# Side-chain substitutions in a minibinder against FliN

An extended stretch of protein chain poses a double problem for a binder: its backbone amides need hydrogen-bond partners when water is displaced, while its nonpolar side chains need a complementary surface. The site considered here, on the flagellar motor switch protein FliN from Xanthomonadaceae, combined such a stretch with a short helix and neighbouring loops.

The target sequence was: MVAESNPVARDYEMFGHVKVTLVAEVGKAELTIDEVLSLKADNIVTLNEPSEAIVTLLLNGKALARGELLAVGDTLGVRIVEIL

The starting 81-residue minibinder was: SLRRAIVRAVRRVARAFVRRFRFILRRFPGLEDAPLIVGAHMTVRDKDGNVVFSASVEIPRPRDVTEESVERQLREEVEKL

Here is the predicted structure of the unmutated complex.
Amino acid sequence: MVAESNPVARDYEMFGHVKVTLVAEVGKAELTIDEVLSLKADNIVTLNEPSEAIVTLLLNGKALARGELLAVGDTLGVRIVEIL
Amino acid sequence: SLRRAIVRAVRRVARAFVRRFRFILRRFPGLEDAPLIVGAHMTVRDKDGNVVFSASVEIPRPRDVTEESVERQLREEVEKL
């Protein structure tokens, strides 16, 4: 019998008995040697991220998705904007 | 030297990552206690596009994201230069 995306499918897919930990990558810094050599104490390094609220979700170092952080009740959720 | 310049860049990059994360925390204060690893990555390339330095940061608890903790992980990779 095929379980759909209903409560049974959610229990199975979530695996309440299996936990995973995602890494939220908040930014990447890409610099050239010239930029590194020219940095001064008052310089600001910018990150290569499209917006302030978008993070990259990693599992075991592999990028799975990009998403927007949002509040879900008393917890934190991620709205997926791009599957990688 | 290039190594010393990378160390200075590491400090600036760590500040940038923490600044961005602090901004996110203001929008989502519950994140500080979330079971979430906070990550970041830094890459330095030469003029031909070759990677001369690459380092990843993973901080196991959001509340432990600080300039010191981020800088420490980035500097571990500097020791390999």
């Amino acid at each position: 019998m095929v379980a759909e995306s209903n409560p049974v499918a959610r229990d199975y897919e979530m695996f309440g008995h299996v936990k995973v930990t995602l890494v939220a990558e908040v930014g990447k810094a890409e610099l050239t040697i010239d930029e590194v050599l020219s940095l001064k104490a008052d310089n600001i390094v910018t990150l290569n991220e499209p917006s302030e609220a978008i993070v990259t979700l990693l599992l075991n170092g592999k990028a799975l998705a990009r998403g927007e952080l949002l509040a879900v009740g008393d917890t934190l959720g991620v709205r997926i904007v791009e599957i990688l | 030297s290039l190594r010393r310049a990378i160390v200075r860049a590491v400090r600036r990059v760590a500040r940038a990552f923490v600044r961005r994360f602090r901004f996110i925390l203001r929008r989502f204060p519950g994140l500080e206690d979330a079971p979430l690893i906070v990550g970041a990555h830094m890459t330095v390339r030469d003029k031909d596009g070759n990677v001369v330095f690459s380092a990843s940061v993973e901080i196991p608890r959001p509340r432990d994201v600080t300039e010191e903790s981020v800088e420490r992980q980035l500097r571990e990779e500097v020791e390999k230069l």

The binder's first strand paired with the target backbone, and its first helix lay across the adjoining surface. Each candidate carried one substitution and was compared with the template, the best design up to that point. All structures and binding changes were computed by modelling the interfaces, and none was measured.

## F17P

The predicted interaction between the target and the F17P variant suffered. Phe17, in the binder's first helix, had rested against target Gly27, Lys28, Ala29 and Leu47. The candidate could not be placed reliably, but proline presumably removed this packing and, lacking an amide hydrogen, disturbed the helix. Phe17 was kept.

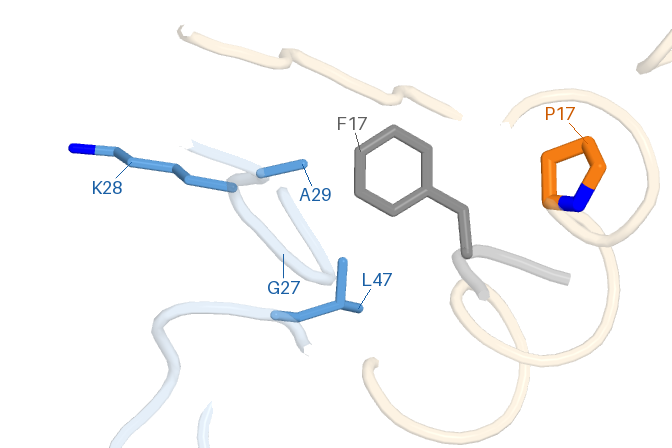
F17P is overlaid on the earlier pose, with the old side chain gray, the new one orange, and target Gly27, Lys28, Ala29 and Leu47 blue. These views use one predicted model apiece and draw its polar contacts as dashes; only those that persist from model to model count as bonds in the text.

## I37M

When I37M was assessed against the template, its computed binding was judged equivalent. In the binder's first strand, Ile37 touched target Thr21 and Val23, whereas methionine reached only Val23. The backbone hydrogen bond to target Ala24 survived, which may explain the tolerance. The template was unchanged.

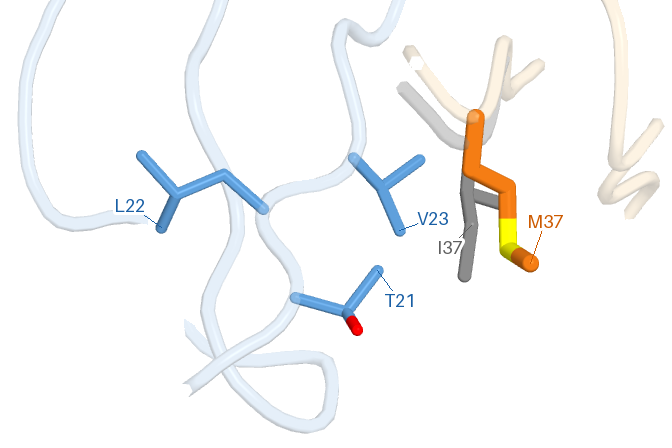
I37M is shown beside target Thr21, Leu22 and Val23.

## V52L

The model suggested that V52L left affinity lower than before. Val52, in the binder's second strand, had contacted target Ile33. No dependable structure emerged for the candidate, so the cause remained uncertain, although leucine's different branching may have suited this strand position poorly. Valine stayed.

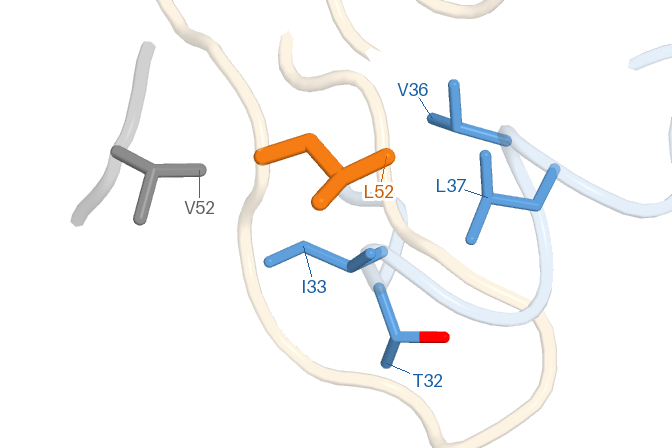
V52L is overlaid on the earlier pose near target Ile33, Val36 and Leu37.

## R12L

With R12L, the binder's engagement with the target was expected to be enhanced. Arg12, in the first helix, had hydrogen-bonded to the backbone of target Ala41 and lain against Ala41 and Val45. Leucine gave up that bond and met target Leu39 and Val45, suggesting that this patch preferred a hydrocarbon to a flexible, charged side chain. This candidate became the template.

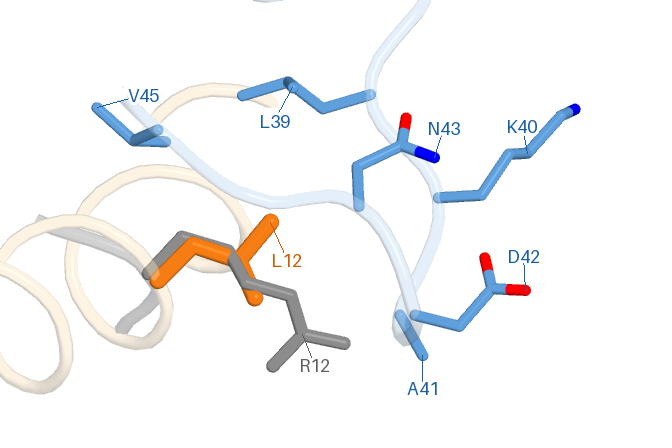
R12L is shown with target Leu39, Ala41 and Val45.

## F17D

Carrying F17D, the candidate was predicted to bind far more weakly than the template, and it was set aside. Its position on the target was uncertain. Aspartate probably could not replace the ring's cover of target Gly27, Lys28, Ala29 and Leu47, and burying a carboxylate there would have carried a heavy desolvation cost.

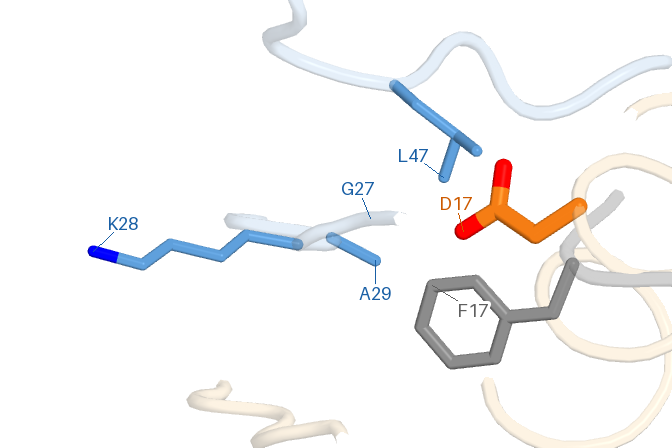
F17D is superimposed on the earlier pose beside target Gly27, Lys28, Ala29 and Leu47.

## I24L

I24L on the binder sent predicted binding up. In the template's first helix, Ile24 touched only target Val26, while leucine also reached target Leu69, a contact isoleucine had made in the starting design. Because the two residues are isomers, the gain probably reflected a better fit of shape. Leu24 was carried forward.

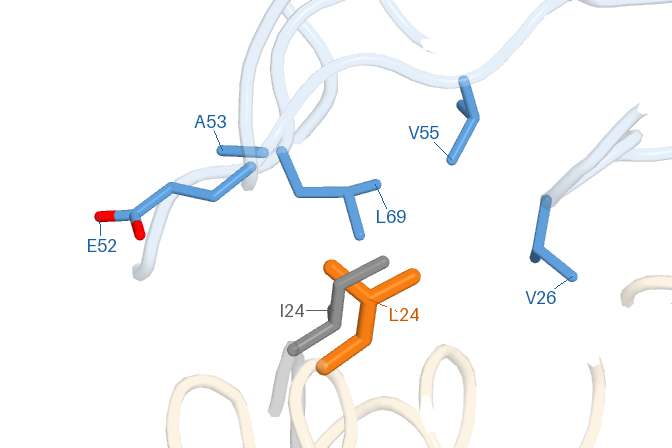
I24L is shown among target Val26, Ala53 and Leu69.

## L31A

The modelled interaction was essentially unaffected by L31A. Alanine, in the binder's second helix, still touched target Leu76 as leucine had. Nearby, binder Phe28 exchanged target Ala53 for Ala71, and binder Phe21 and Leu36 picked up target Val26 and Ala24, respectively. This rearrangement may have offset the lost bulk. Leu31 remained.

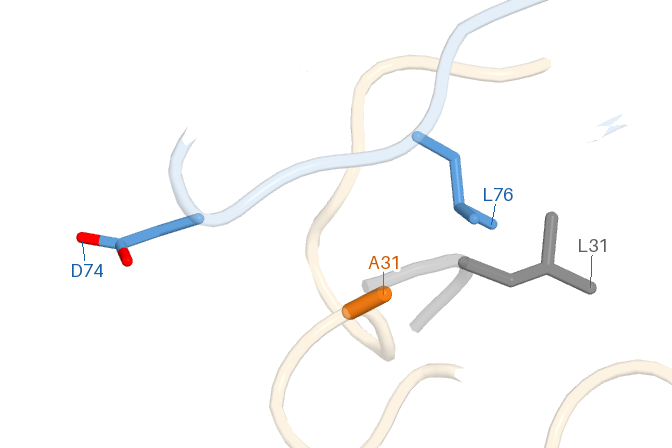
L31A is shown near target Asp74 and Leu76, with the old binder laid onto the new pose.

## G39N

Compared with the template, G39N was judged far worse in computed binding. Gly39, in the binder's pairing strand, made backbone hydrogen bonds with target Ala24 and Val26. Asparagine kept these and added contacts with target Val23 and Glu25, while binder Glu58 lost its contact with Val23. The added contacts may have represented crowding, or the costly burial of a polar amide. Glycine was retained.

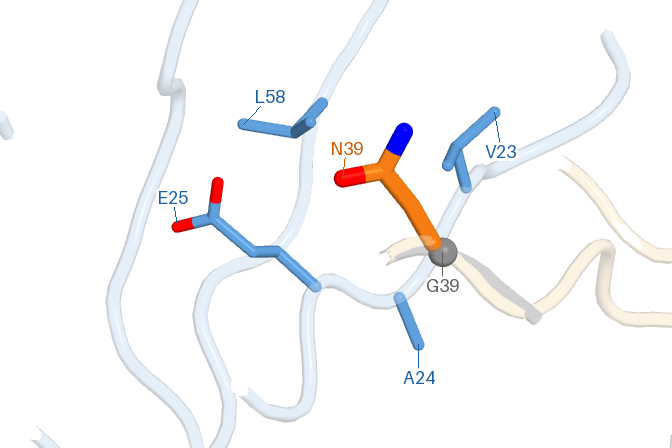
G39N is shown against target Val23, Ala24 and Glu25.

## L12F

The model indicated that L12F left affinity about where it was. Binder Leu12 now touched only target Leu39, and phenylalanine extended to target Lys40, Ala41 and Val45 as well. The wider footprint brought no evident advantage, implying that leucine already supplied enough nonpolar surface. The template kept Leu12.

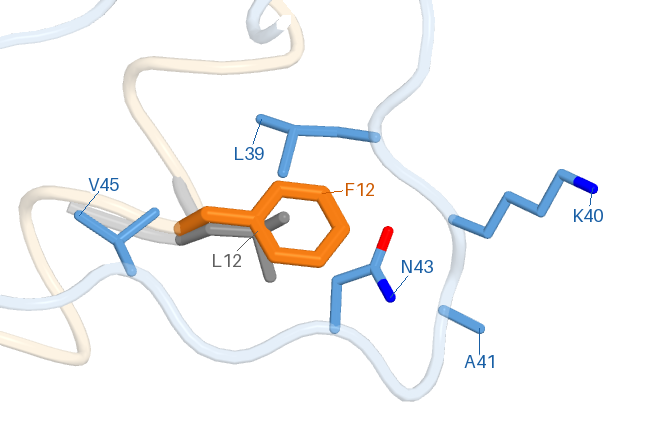
L12F is shown with target Leu39, Lys40, Ala41 and Val45.

## A34S

Once the binder took on A34S, its predicted engagement improved. Both alanine and serine at this loop position only grazed target Leu76, so direct contact did not explain the result. However, binder Leu36 gained packing against target Ala24, and binder Ile37 formed a backbone hydrogen bond with target Leu22. Serine may have favoured a loop shape that extended the strand pairing. It entered the template.

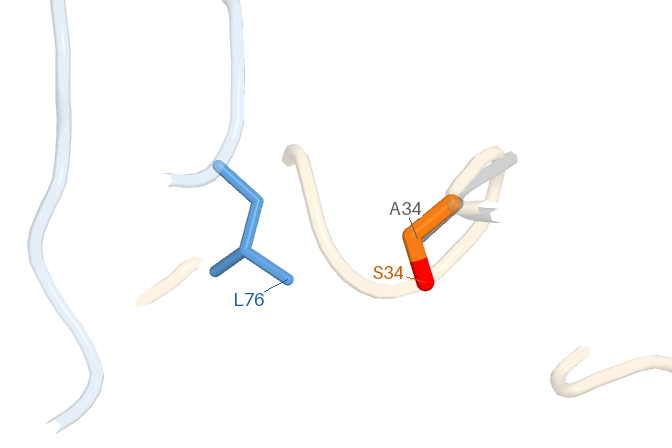
A34S is shown near target Leu76.

## F17W

With F17W, the candidate was modelled as a weaker binder than the template. Tryptophan kept target Gly27 and Leu47 as partners, added Val26 and hydrogen-bonded to the Gly27 backbone, but it lost Lys28 and Ala29. The larger ring apparently fitted this surface less well, so aromatic character alone seemed insufficient. Phe17 stayed.

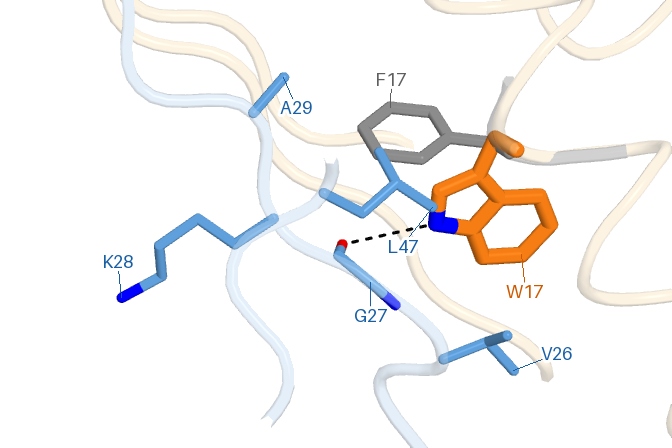
F17W is shown beside target Val26, Gly27, Lys28, Ala29 and Leu47.

## R45K

R45K on the binder left predicted binding flat. At the end of the first strand, arginine and lysine made the same backbone hydrogen bonds with target Leu31 and Ile33. An exchange preserving both charge and main-chain pairing plausibly changed little, and it was not adopted.

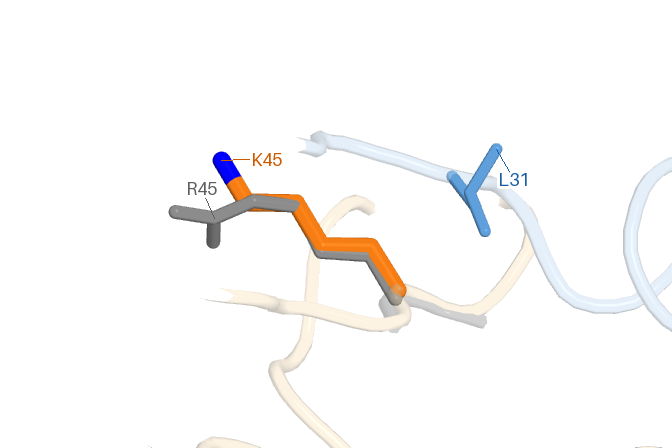
R45K is shown next to target Leu31.

## V38A

The computed interaction with the target was largely unaffected by V38A. Val38, in the binder's first strand, had rested on target Val26, whereas alanine merely brushed target Val23 and Ala24. The valine contact therefore appeared dispensable, perhaps because binder Arg20 and Leu24 also covered Val26. The template retained valine.

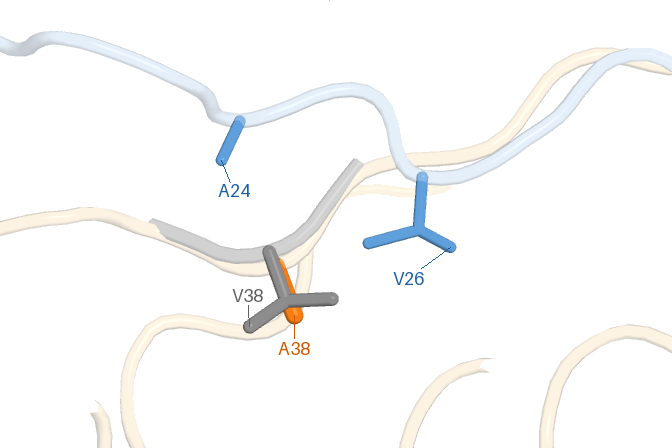
V38A is shown with target Ala24 and Val26.

## L2F

Set against the template, L2F was judged comparable in predicted binding. Both side chains, near the start of the binder's first helix, met target Ile33. Binder Val44 gained contact with target Leu31, but without apparent benefit, and Leu2 was kept.

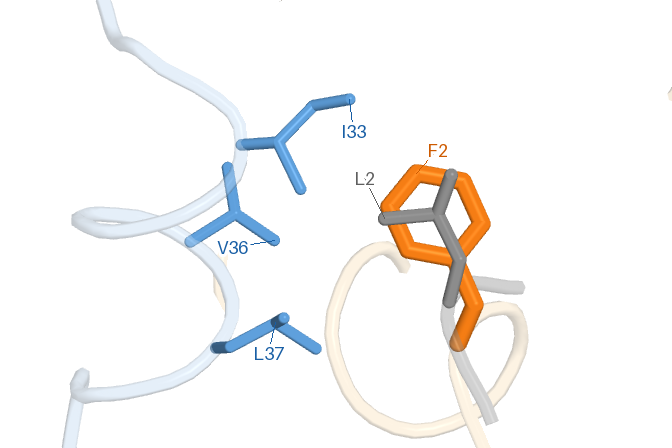
L2F is shown near target Ile33, Val36 and Leu37.

## R20S

According to the model, R20S left affinity far lower than before. From the binder's first helix, Arg20 had hydrogen-bonded to the backbone of target Val26, Ser51, Glu52 and Ile54 while lying against Val26 and Leu47. Serine retained only the Val26 bond, and binder Phe23 lost contact with target Glu52. Arginine's reach and multiple donors were probably needed to bridge these segments, and it was retained.

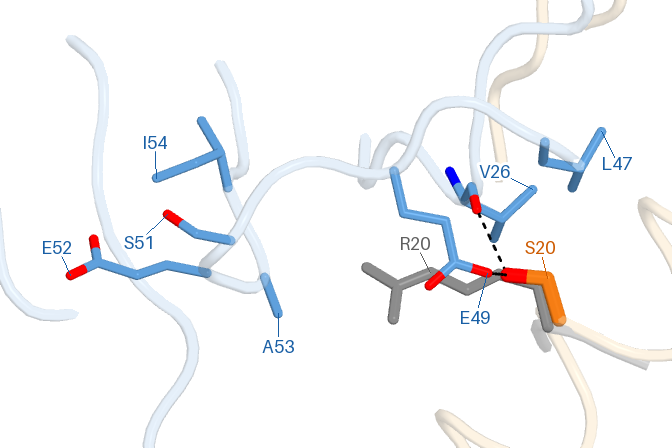
R20S is shown among target Val26, Leu47, Ser51, Glu52 and Ile54.

## F21I

Introducing F21I was expected to enhance engagement with the target. Neither side chain at this first-helix position made more than marginal contact with target Val26. Binder Ser34 settled against target Leu76, while binder Leu31 lost that contact, binder Arg20 lost its bond to target Ser51, and binder Glu58 parted from target Val23. These shifts did not explain the gain. The candidate became the template.

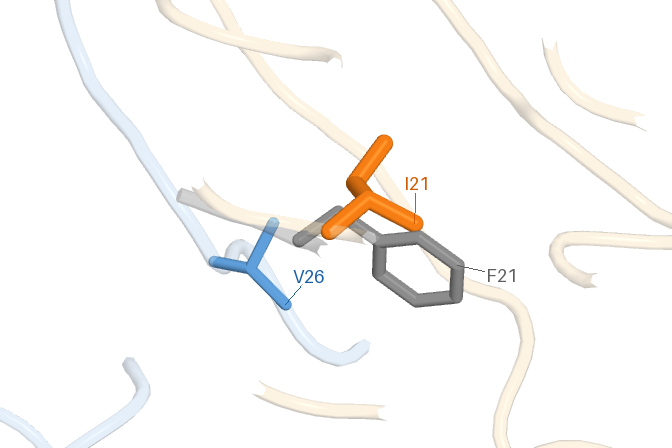
F21I is shown beside target Val26.

## V52W

Carrying V52W, the candidate was predicted to bind much like the template. Tryptophan contacted target Ile33, as valine had. Its accommodation argued against size alone as the reason for leucine's poorer result at this binder position. Val52 remained.

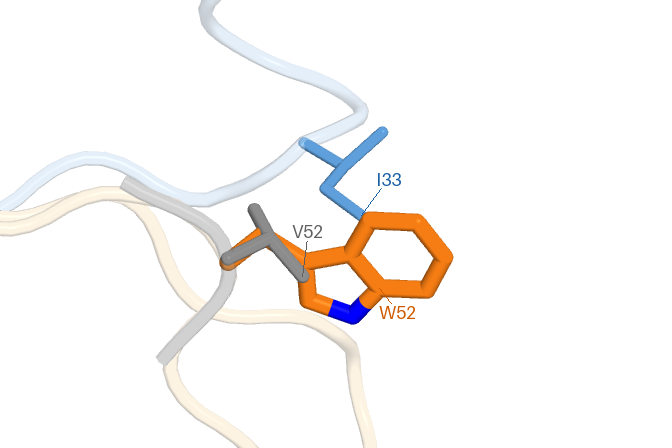
V52W is shown against target Ile33.

## The design carrying R12L, F21I, I24L and A34S

The best design overall was: SLRRAIVRAVRLVARAFVRRIRFLLRRFPGLEDSPLIVGAHMTVRDKDGNVVFSASVEIPRPRDVTEESVERQLREEVEKL

Its predicted binding was far better than that of the starting design, and its interface was modelled with confidence.

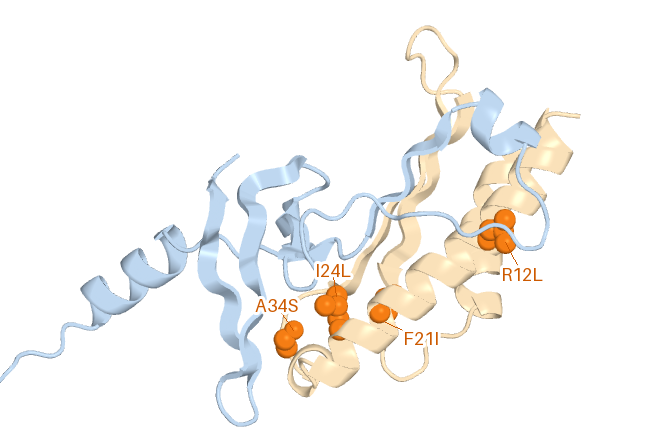
The final complex is shown with the target pale blue, the binder pale orange, and side chains differing from the start as orange spheres.

The predictions favoured a binder whose strand, from Ile37 to Arg45, paired with the target backbone between Leu22 and Ile33. Binder positions 37, 38 and 45 tolerated the modest exchanges tested, whereas position 39 strongly preferred glycine to asparagine. Serine was favoured at position 34 in the preceding loop.

On the binder's first helix, the predictions favoured phenylalanine at 17 to cover target Ala29 and Leu47, and arginine at 20 to reach the target backbone. Around these anchors they preferred a nonpolar residue at 12, leucine at 24 and, for unclear reasons, isoleucine at 21. Aromatic bulk at 2, 12 or 52 offered no further predicted benefit. The substitutions they disfavoured were proline, aspartate or tryptophan at 17, serine at 20, asparagine at 39 and leucine at 52.